# Reading a minibinder interface through its mutations

The surface this 63-residue minibinder covers is made mostly of strands and loops, with hydrophobic and aromatic side chains among polar ones. It belongs to a metal-binding protein from Geminocystaceae, or possibly one domain of it.

Target sequence: MKKEKLFICKSCQISVNQEILEGKSGGYYLHQNLIKNAENSSIEIVKSGCLWTCNQPCAVSFLASNKYTYHFVNIPPLDEKYHQALLEFGELYADSENGYILPAKVPEILQEKLLVRIPAVDTYK

Starting binder: DNEFELRIRIDKKEEDGLWKITVNLILKENGKVILRIKATKKQPKSEKKFIDMEKSEIKVIKN

In silico complex, binder last:
């Protein structure tokens, strides 16, 4: 079972200006598009309720026990480049023992989407 | 499959520049918090484009 998880806010809008598309939320599409492309992914993609940053749709979080937590916002749910970037980051995250990813190694289009980084507990000094 | 709820709360006090971030991982079936992370830090606002809790005071509760 995969211990590293990518949480997708299922209720997030398509964008700040568009609540739904064809009766579905942005979070719906983001989750669907990620699981389509996650066949060989090292991370588990999980729908979550409200991540409480819904004013910056879509929101996603990478979380694992004893690893850094990365919370990204303003992810365009219908843009395949972001789907691929999230899965790429997920492989780096899974491969990192404590979840730390050098800022320069974060996929470029995700670097500006990072809102919060919380260090792993076992590595706190 | 148990559905999870992940809640991330960001609180900041303007006067102190103090940031508190609380992460709760909750099992929806019973409302149990299986992981809680509380991180607290004074953060200079002009230097970084994201909230970096490196070297913060961190408390963790696992259930």

All structures and changes in binding here are computed, not measured. Each variant is made from, and compared with, the parent sequence, meaning the best design so far. Mutations are always in the binder, and the contact partners named are the target's.

## Variant 1

Problem. R7, in the binder's first strand, packs against target W52. Loop residue M53 touches I118 and hydrogen-bonds to R117 through the backbone. Do R7E and M53L push predicted affinity up or down?

Solution. Down. L53 keeps methionine's contacts, but E7 leaves W52 and only grazes L51. Losing arginine's contact with the aromatic ring may matter, though neither mutation is isolated.

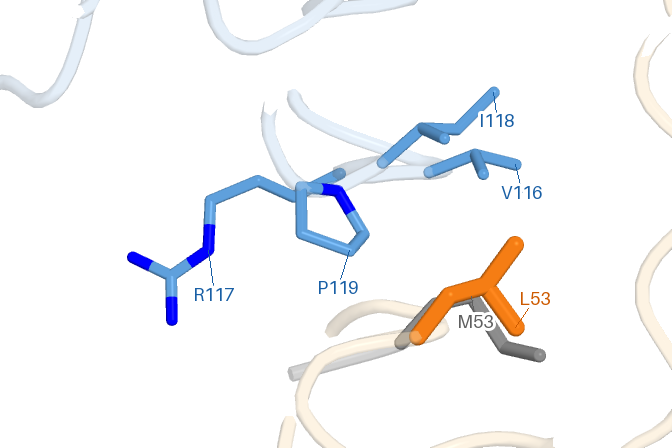
M53L near target V116, R117, I118 and P119, with the old side chain gray, the new one orange and the target's residues blue. Each close-up shows one of several predicted models, with close polar atoms joined by dashes; the text counts only contacts that most of the models share.

## Variant 2

Problem. Loop residue K49 only brushes target L114. Would K49I give a better predicted binder?

Solution. No, a much worse one, with no reliable binding pose. So faint a contact does not explain this; perhaps β-branched isoleucine disturbs the loop's shape.

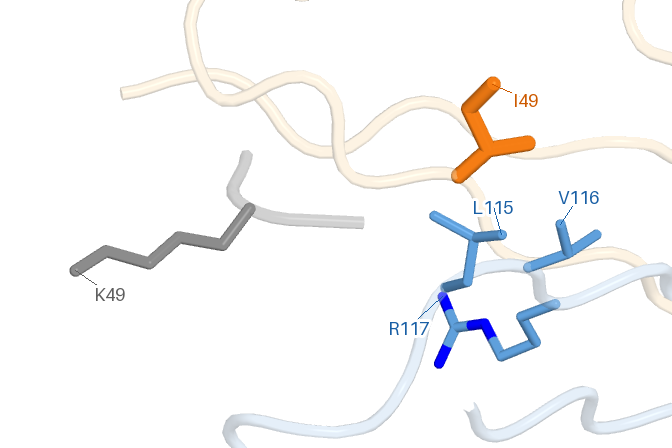
K49I laid onto the parent's pose, near target L115, V116 and R117.

## Variant 3

Problem. F4, in the first strand, rests against target F7. Might F4V be expected to bind more poorly?

Solution. Yes, far poorer binding is expected, and no convincing complex emerges. Valine is probably too short to replace the ring against F7.

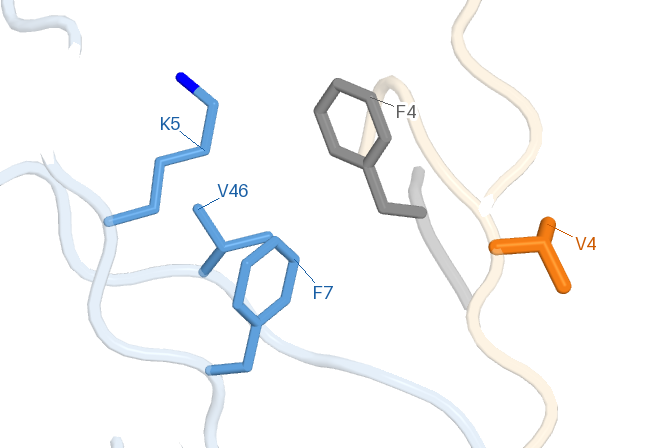
F4V laid onto the parent's pose, near target K5, F7 and V46.

## Variant 4

Problem. I10, in the first strand, touches target V116. Loop residue I51 lies against L115 and V116 and forms backbone hydrogen bonds with L115 and R117. Do I10Y and I51R hurt predicted binding?

Solution. Yes, it suffers. The pose shifts, Y10 meets L115, and R51 has no lasting contact. Lost backbone pairing is a plausible cause, but either mutation could be responsible.

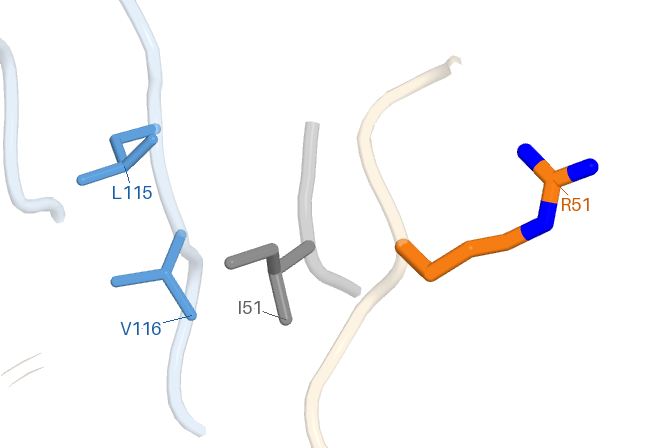
I51R near target L115 and V116.

## Variant 5

Problem. Loop residue D52 forms a salt bridge with target R117. Would D52W strengthen the modelled grip?

Solution. No, it weakens it greatly. Tryptophan lies against R117 but cannot balance its charge, which probably accounts for the loss.

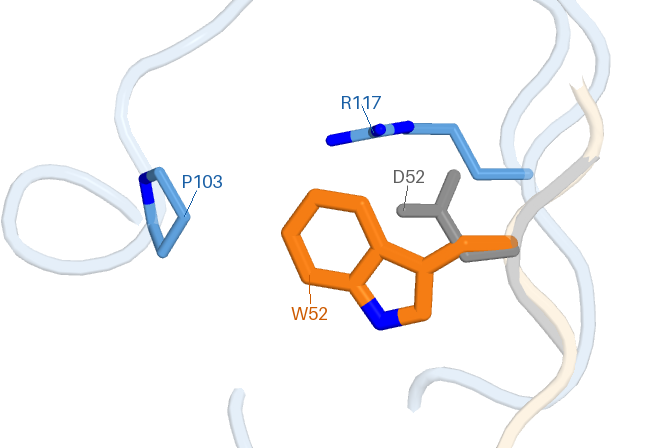
D52W near target P103 and R117.

## Variant 6

Problem. Loop residue E54 packs against and hydrogen-bonds to target Y68. I61, in the fourth strand, makes no lasting contact. Which way do E54D and I61E move predicted affinity?

Solution. Up, and this variant becomes the parent sequence. D54 holds Y68 and adds a salt bridge to R117, while E61 stays off the target. The bridge is a tempting explanation, but this comparison cannot separate the mutations.

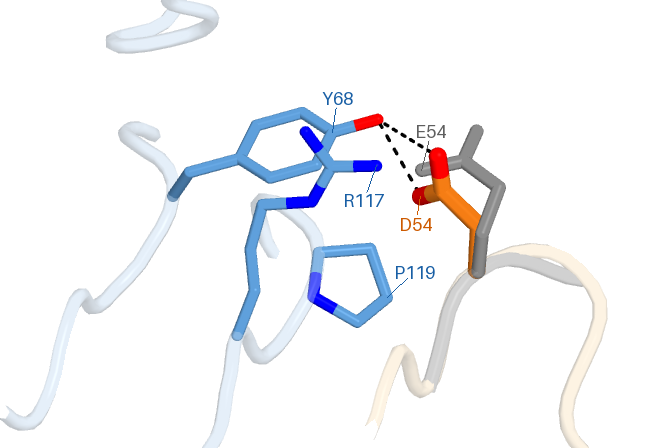
E54D near target Y68, R117 and P119.

## Variant 7

Problem. In the first strand, I8 packs against target H71, and I10 against L115 and V116. Would I8T with I10E make a better predicted binder?

Solution. No, a roughly equivalent one, so the parent stays. T8 only grazes V116 and E10 loses steady contact. The pose shifts, however, and new backbone hydrogen bonds from binder N2 and F4 to target G49 and S48 may compensate.

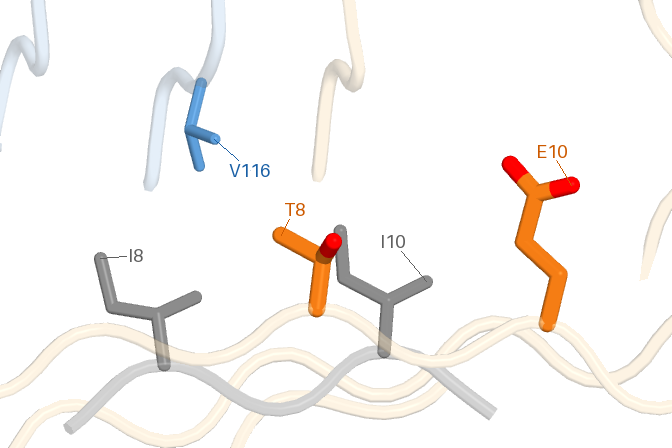
I8T and I10E near target V116, with the old binder laid onto the new pose.

## Variant 8

Problem. I8 touches target H71, while I51 touches V116 and pairs its backbone with L115 and R117. Should we expect I8P with I51L to bind more poorly?

Solution. Yes, much more poorly, with no trustworthy pose. Proline lacks a backbone NH and may break the strand, although I51L could also contribute.

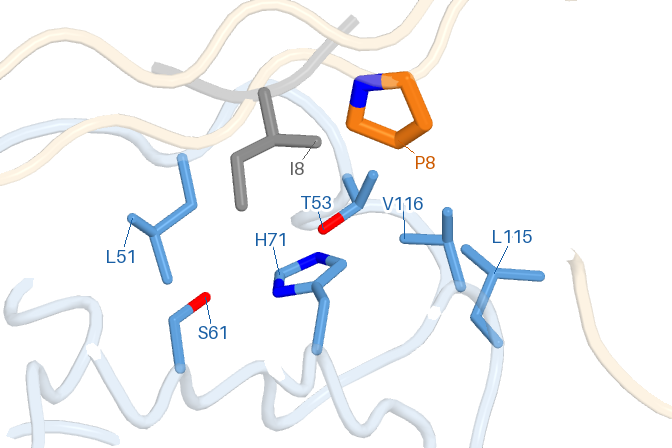
I8P laid onto the parent's pose, near target L51, S61, H71 and V116.

## Variant 9

Problem. I8 rests against target H71. Does I8T on its own harm predicted binding?

Solution. Yes, severely. Threonine merely skims L51, W52, S61 and H71, suggesting it is too small and polar for this spot. Its cost evidently depends on context, since variant 7 tolerates it alongside I10E in a shifted pose.

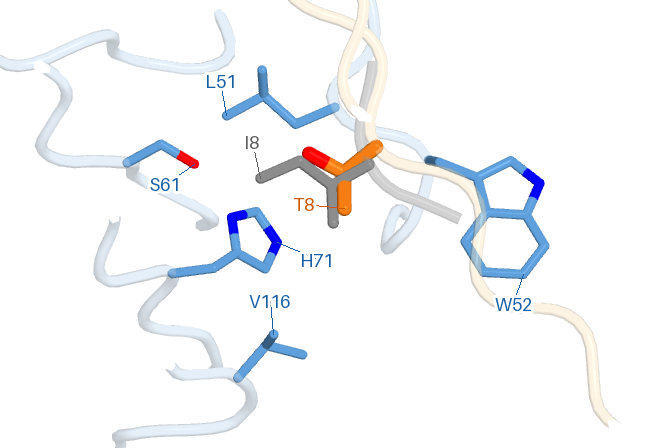
I8T near target L51, W52, S61 and H71.

## Variant 10

Problem. M53 hydrogen-bonds to target R117, backbone to backbone. Would M53H tighten the predicted hold?

Solution. No, it loosens it sharply, and no dependable pose is found. Histidine has the same backbone, so the suspect is its rigid, polar ring replacing a flexible, hydrophobic chain.

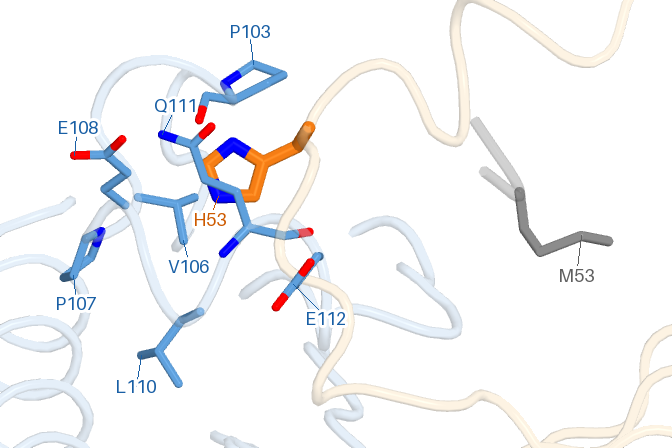
M53H laid onto the parent's pose, with target P103, V106, L110 and Q111 among the residues drawn.

## Variant 11

Problem. I10 contacts target L115 and V116. Does I10V raise or lower computed affinity?

Solution. Neither, it seems, and the parent stays. Valine keeps V116 and gives up L115, a contact that appears dispensable.

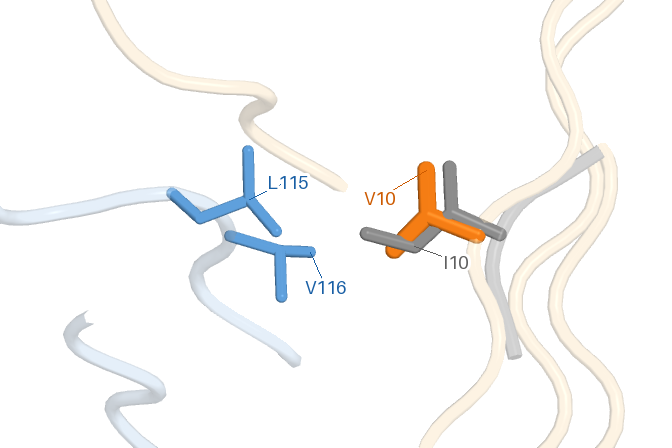
I10V near target L115 and V116.

## Variant 12

Problem. E5, in the first strand, lightly touches target S48 and G49. L25, in the second, packs against T69 and I118. Would E5L with L25S yield a better predicted binder?

Solution. No, a worse one. L5 settles against G49, but S25 loses steady contact. Removing leucine may cost both interface and internal packing, though the mutations are not tested separately.

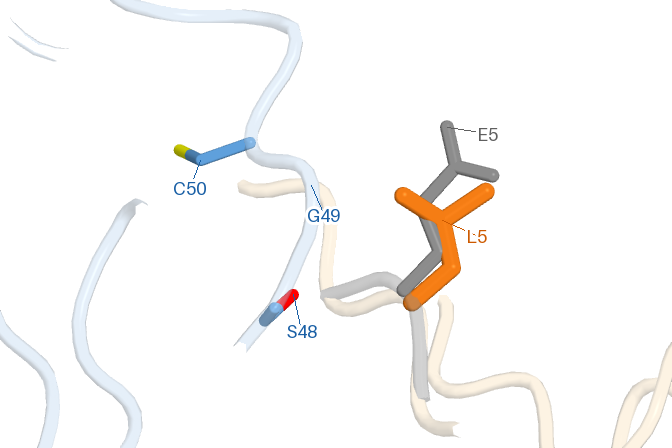
E5L near target S48, G49 and C50.

## Variant 13

Problem. F4 lies against target K5, F7 and V46, and loop residue F50 against L114, L115 and R117. Is poorer binding expected from F4M with F50D?

Solution. Yes, it is. M4 retains K5 and F7 but loses V46, and D50 only brushes L114 and L115. Both changes give up aromatic packing, so either may be costly.

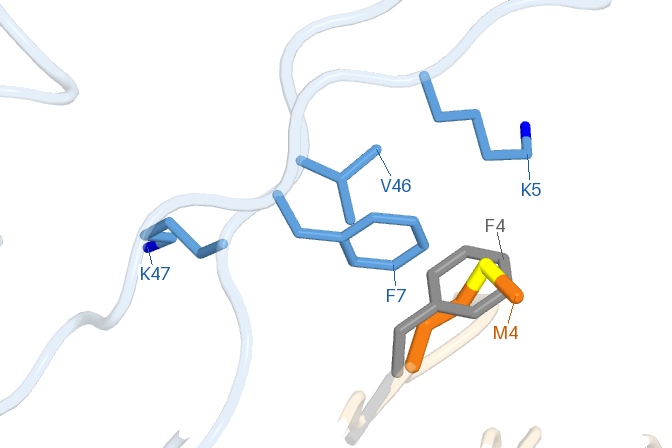
F4M near target K5, F7, V46 and K47.

## Variant 14

Problem. F50 covers target L114, L115 and R117. Does F50L damage predicted binding?

Solution. Yes, heavily. Leucine touches L114, L115 and V116 but leaves R117, so the flat ring may fit better. The contacts do not explain why this loss exceeds that of variant 13, which puts aspartate here.

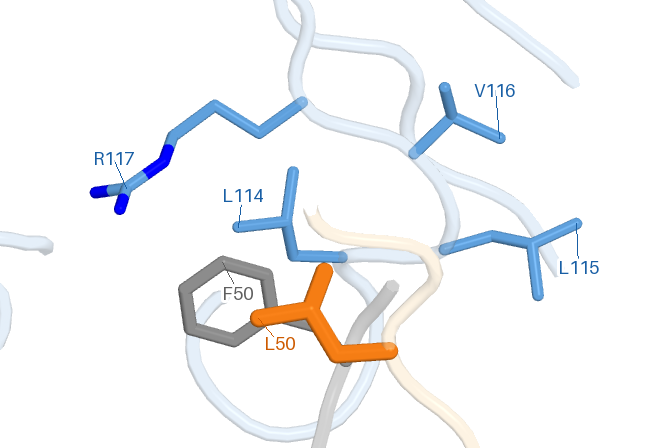
F50L near target L114, L115, V116 and R117.

## Variant 15

Problem. I51 touches target V116 and pairs with the backbone of L115 and R117. K62, in the fourth strand, grazes T123. Would I51F with K62S strengthen the modelled grip?

Solution. No, it becomes much weaker. F51 keeps the pairing and packs against L115 and V116, while S62 has no steady partner. Binder D54 also loses target Y68. The bulkier ring may displace the loop, but K62S cannot be ruled out.

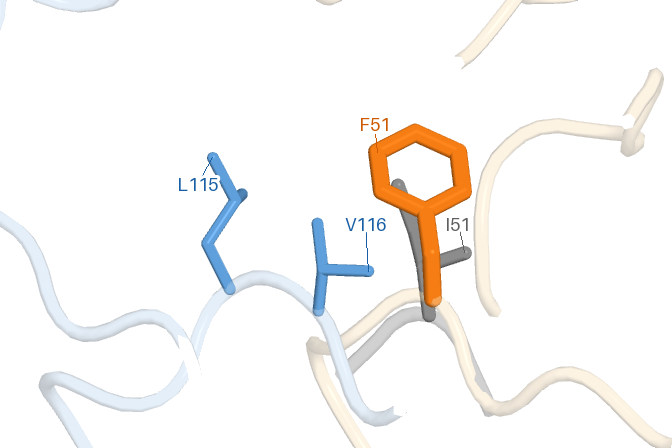
I51F near target L115 and V116.

## Variant 16

Problem. D54 packs against and hydrogen-bonds to target Y68, and forms a salt bridge with R117. Does D54E send predicted affinity up or down?

Solution. Up, making this the parent sequence. Glutamate keeps Y68 without the salt bridge, and binder K62 gains a hydrogen bond to target S65. The longer side chain may reach Y68 more comfortably. Since this restores the original residue, the gain in variant 6 points to I61E.

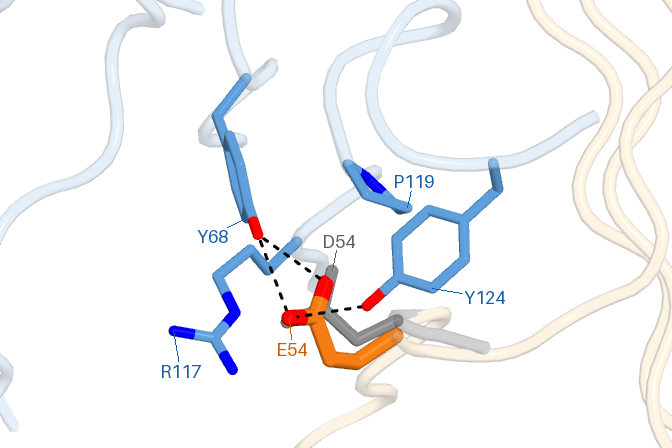
D54E near target Y68, R117, P119 and Y124.

## Variant 17

Problem. V60, in the fourth strand, packs against target V121. Would V60S make a better predicted binder?

Solution. No, a far worse one. Serine hardly reaches V121 and the pose shifts, suggesting that this hydrophobic contact helps seat the strand.

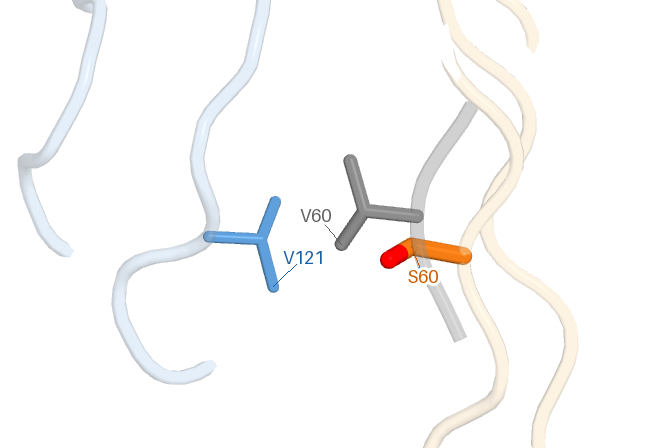
V60S near target V121.

## Variant 18

Problem. R7 lies against target W52, and M53 pairs with the backbone of R117. Might R7E with M53I be expected to bind more poorly?

Solution. Yes, far more poorly. E7 touches and hydrogen-bonds to W52, and I53 keeps the pairing while adding I118 and P119. Yet the pose shifts, and binder V23 loses target V116 and I118. Local gains may come at the expense of overall fit, with neither mutation isolated.

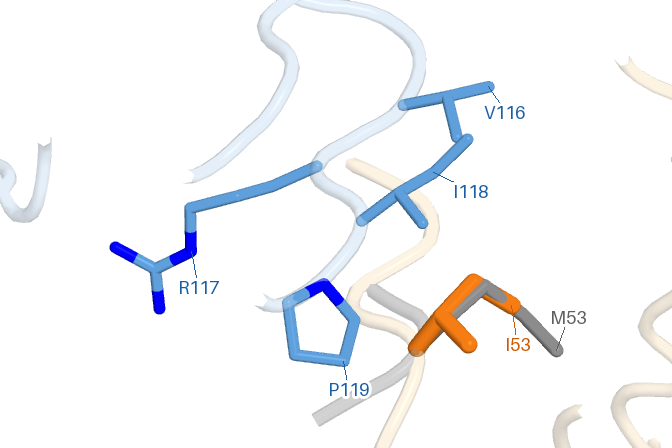
M53I near target V116, R117, I118 and P119.

## Variant 19

Problem. R9, in the first strand, packs against target W52. Does R9D hurt predicted binding?

Solution. Yes, substantially. D9 makes no lasting contact and the pose moves. A short, negative side chain probably cannot replace a long, positive one against tryptophan's electron-rich ring.

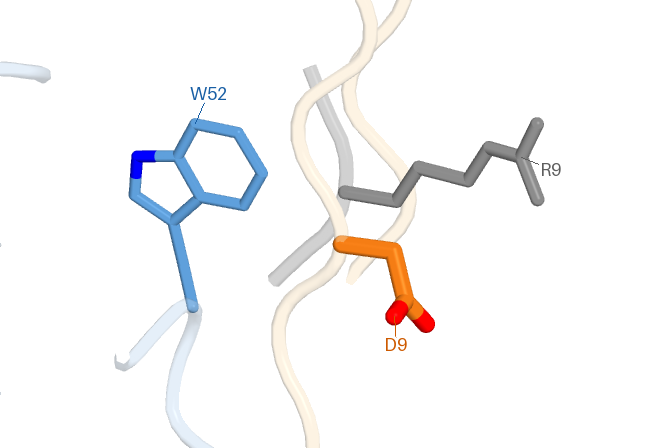
R9D near target W52.

## The best design

Variant 16 is the best overall: DNEFELRIRIDKKEEDGLWKITVNLILKENGKVILRIKATKKQPKSEKKFIDMEKSEIKVEKN

It has a confidently modelled interface and is predicted to bind far better than the starting binder. Its only net mutation is I61E. Position 61 has no steady target contact, so the contacts do not explain the gain; glutamate may simply suit an outward-facing position better than isoleucine.

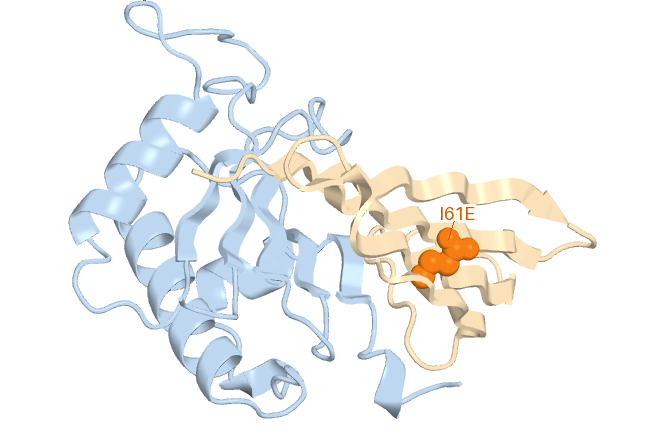
The whole final complex, with the target pale blue, the binder pale orange and the side chain that differs from the start as orange spheres.

## What this target wants

The predictions favor a binder loop that pairs its backbone with target L115 and R117 through positions 51 and 53. Around that pairing, they favor aromatic F50 over target L114 to R117, acidic D52 against R117, and the longer acid E54 against Y68. Flexible M53 is best kept, as is I51, although its replacements are tested only alongside other mutations.

In the first strand, they favor aromatic F4 against target F7, hydrophobic I8 against H71, and long, positive R9 against W52, probably with R7 as well. Position 10 tolerates valine. In the fourth strand, they favor hydrophobic V60 against target V121 and glutamate at position 61.

They disfavor small or polar replacements at the hydrophobic anchors, removing the charge at 52 or reversing it at 9, isoleucine at 49, and probably proline in the first strand. An added contact, even a salt bridge, does not by itself mean stronger predicted binding.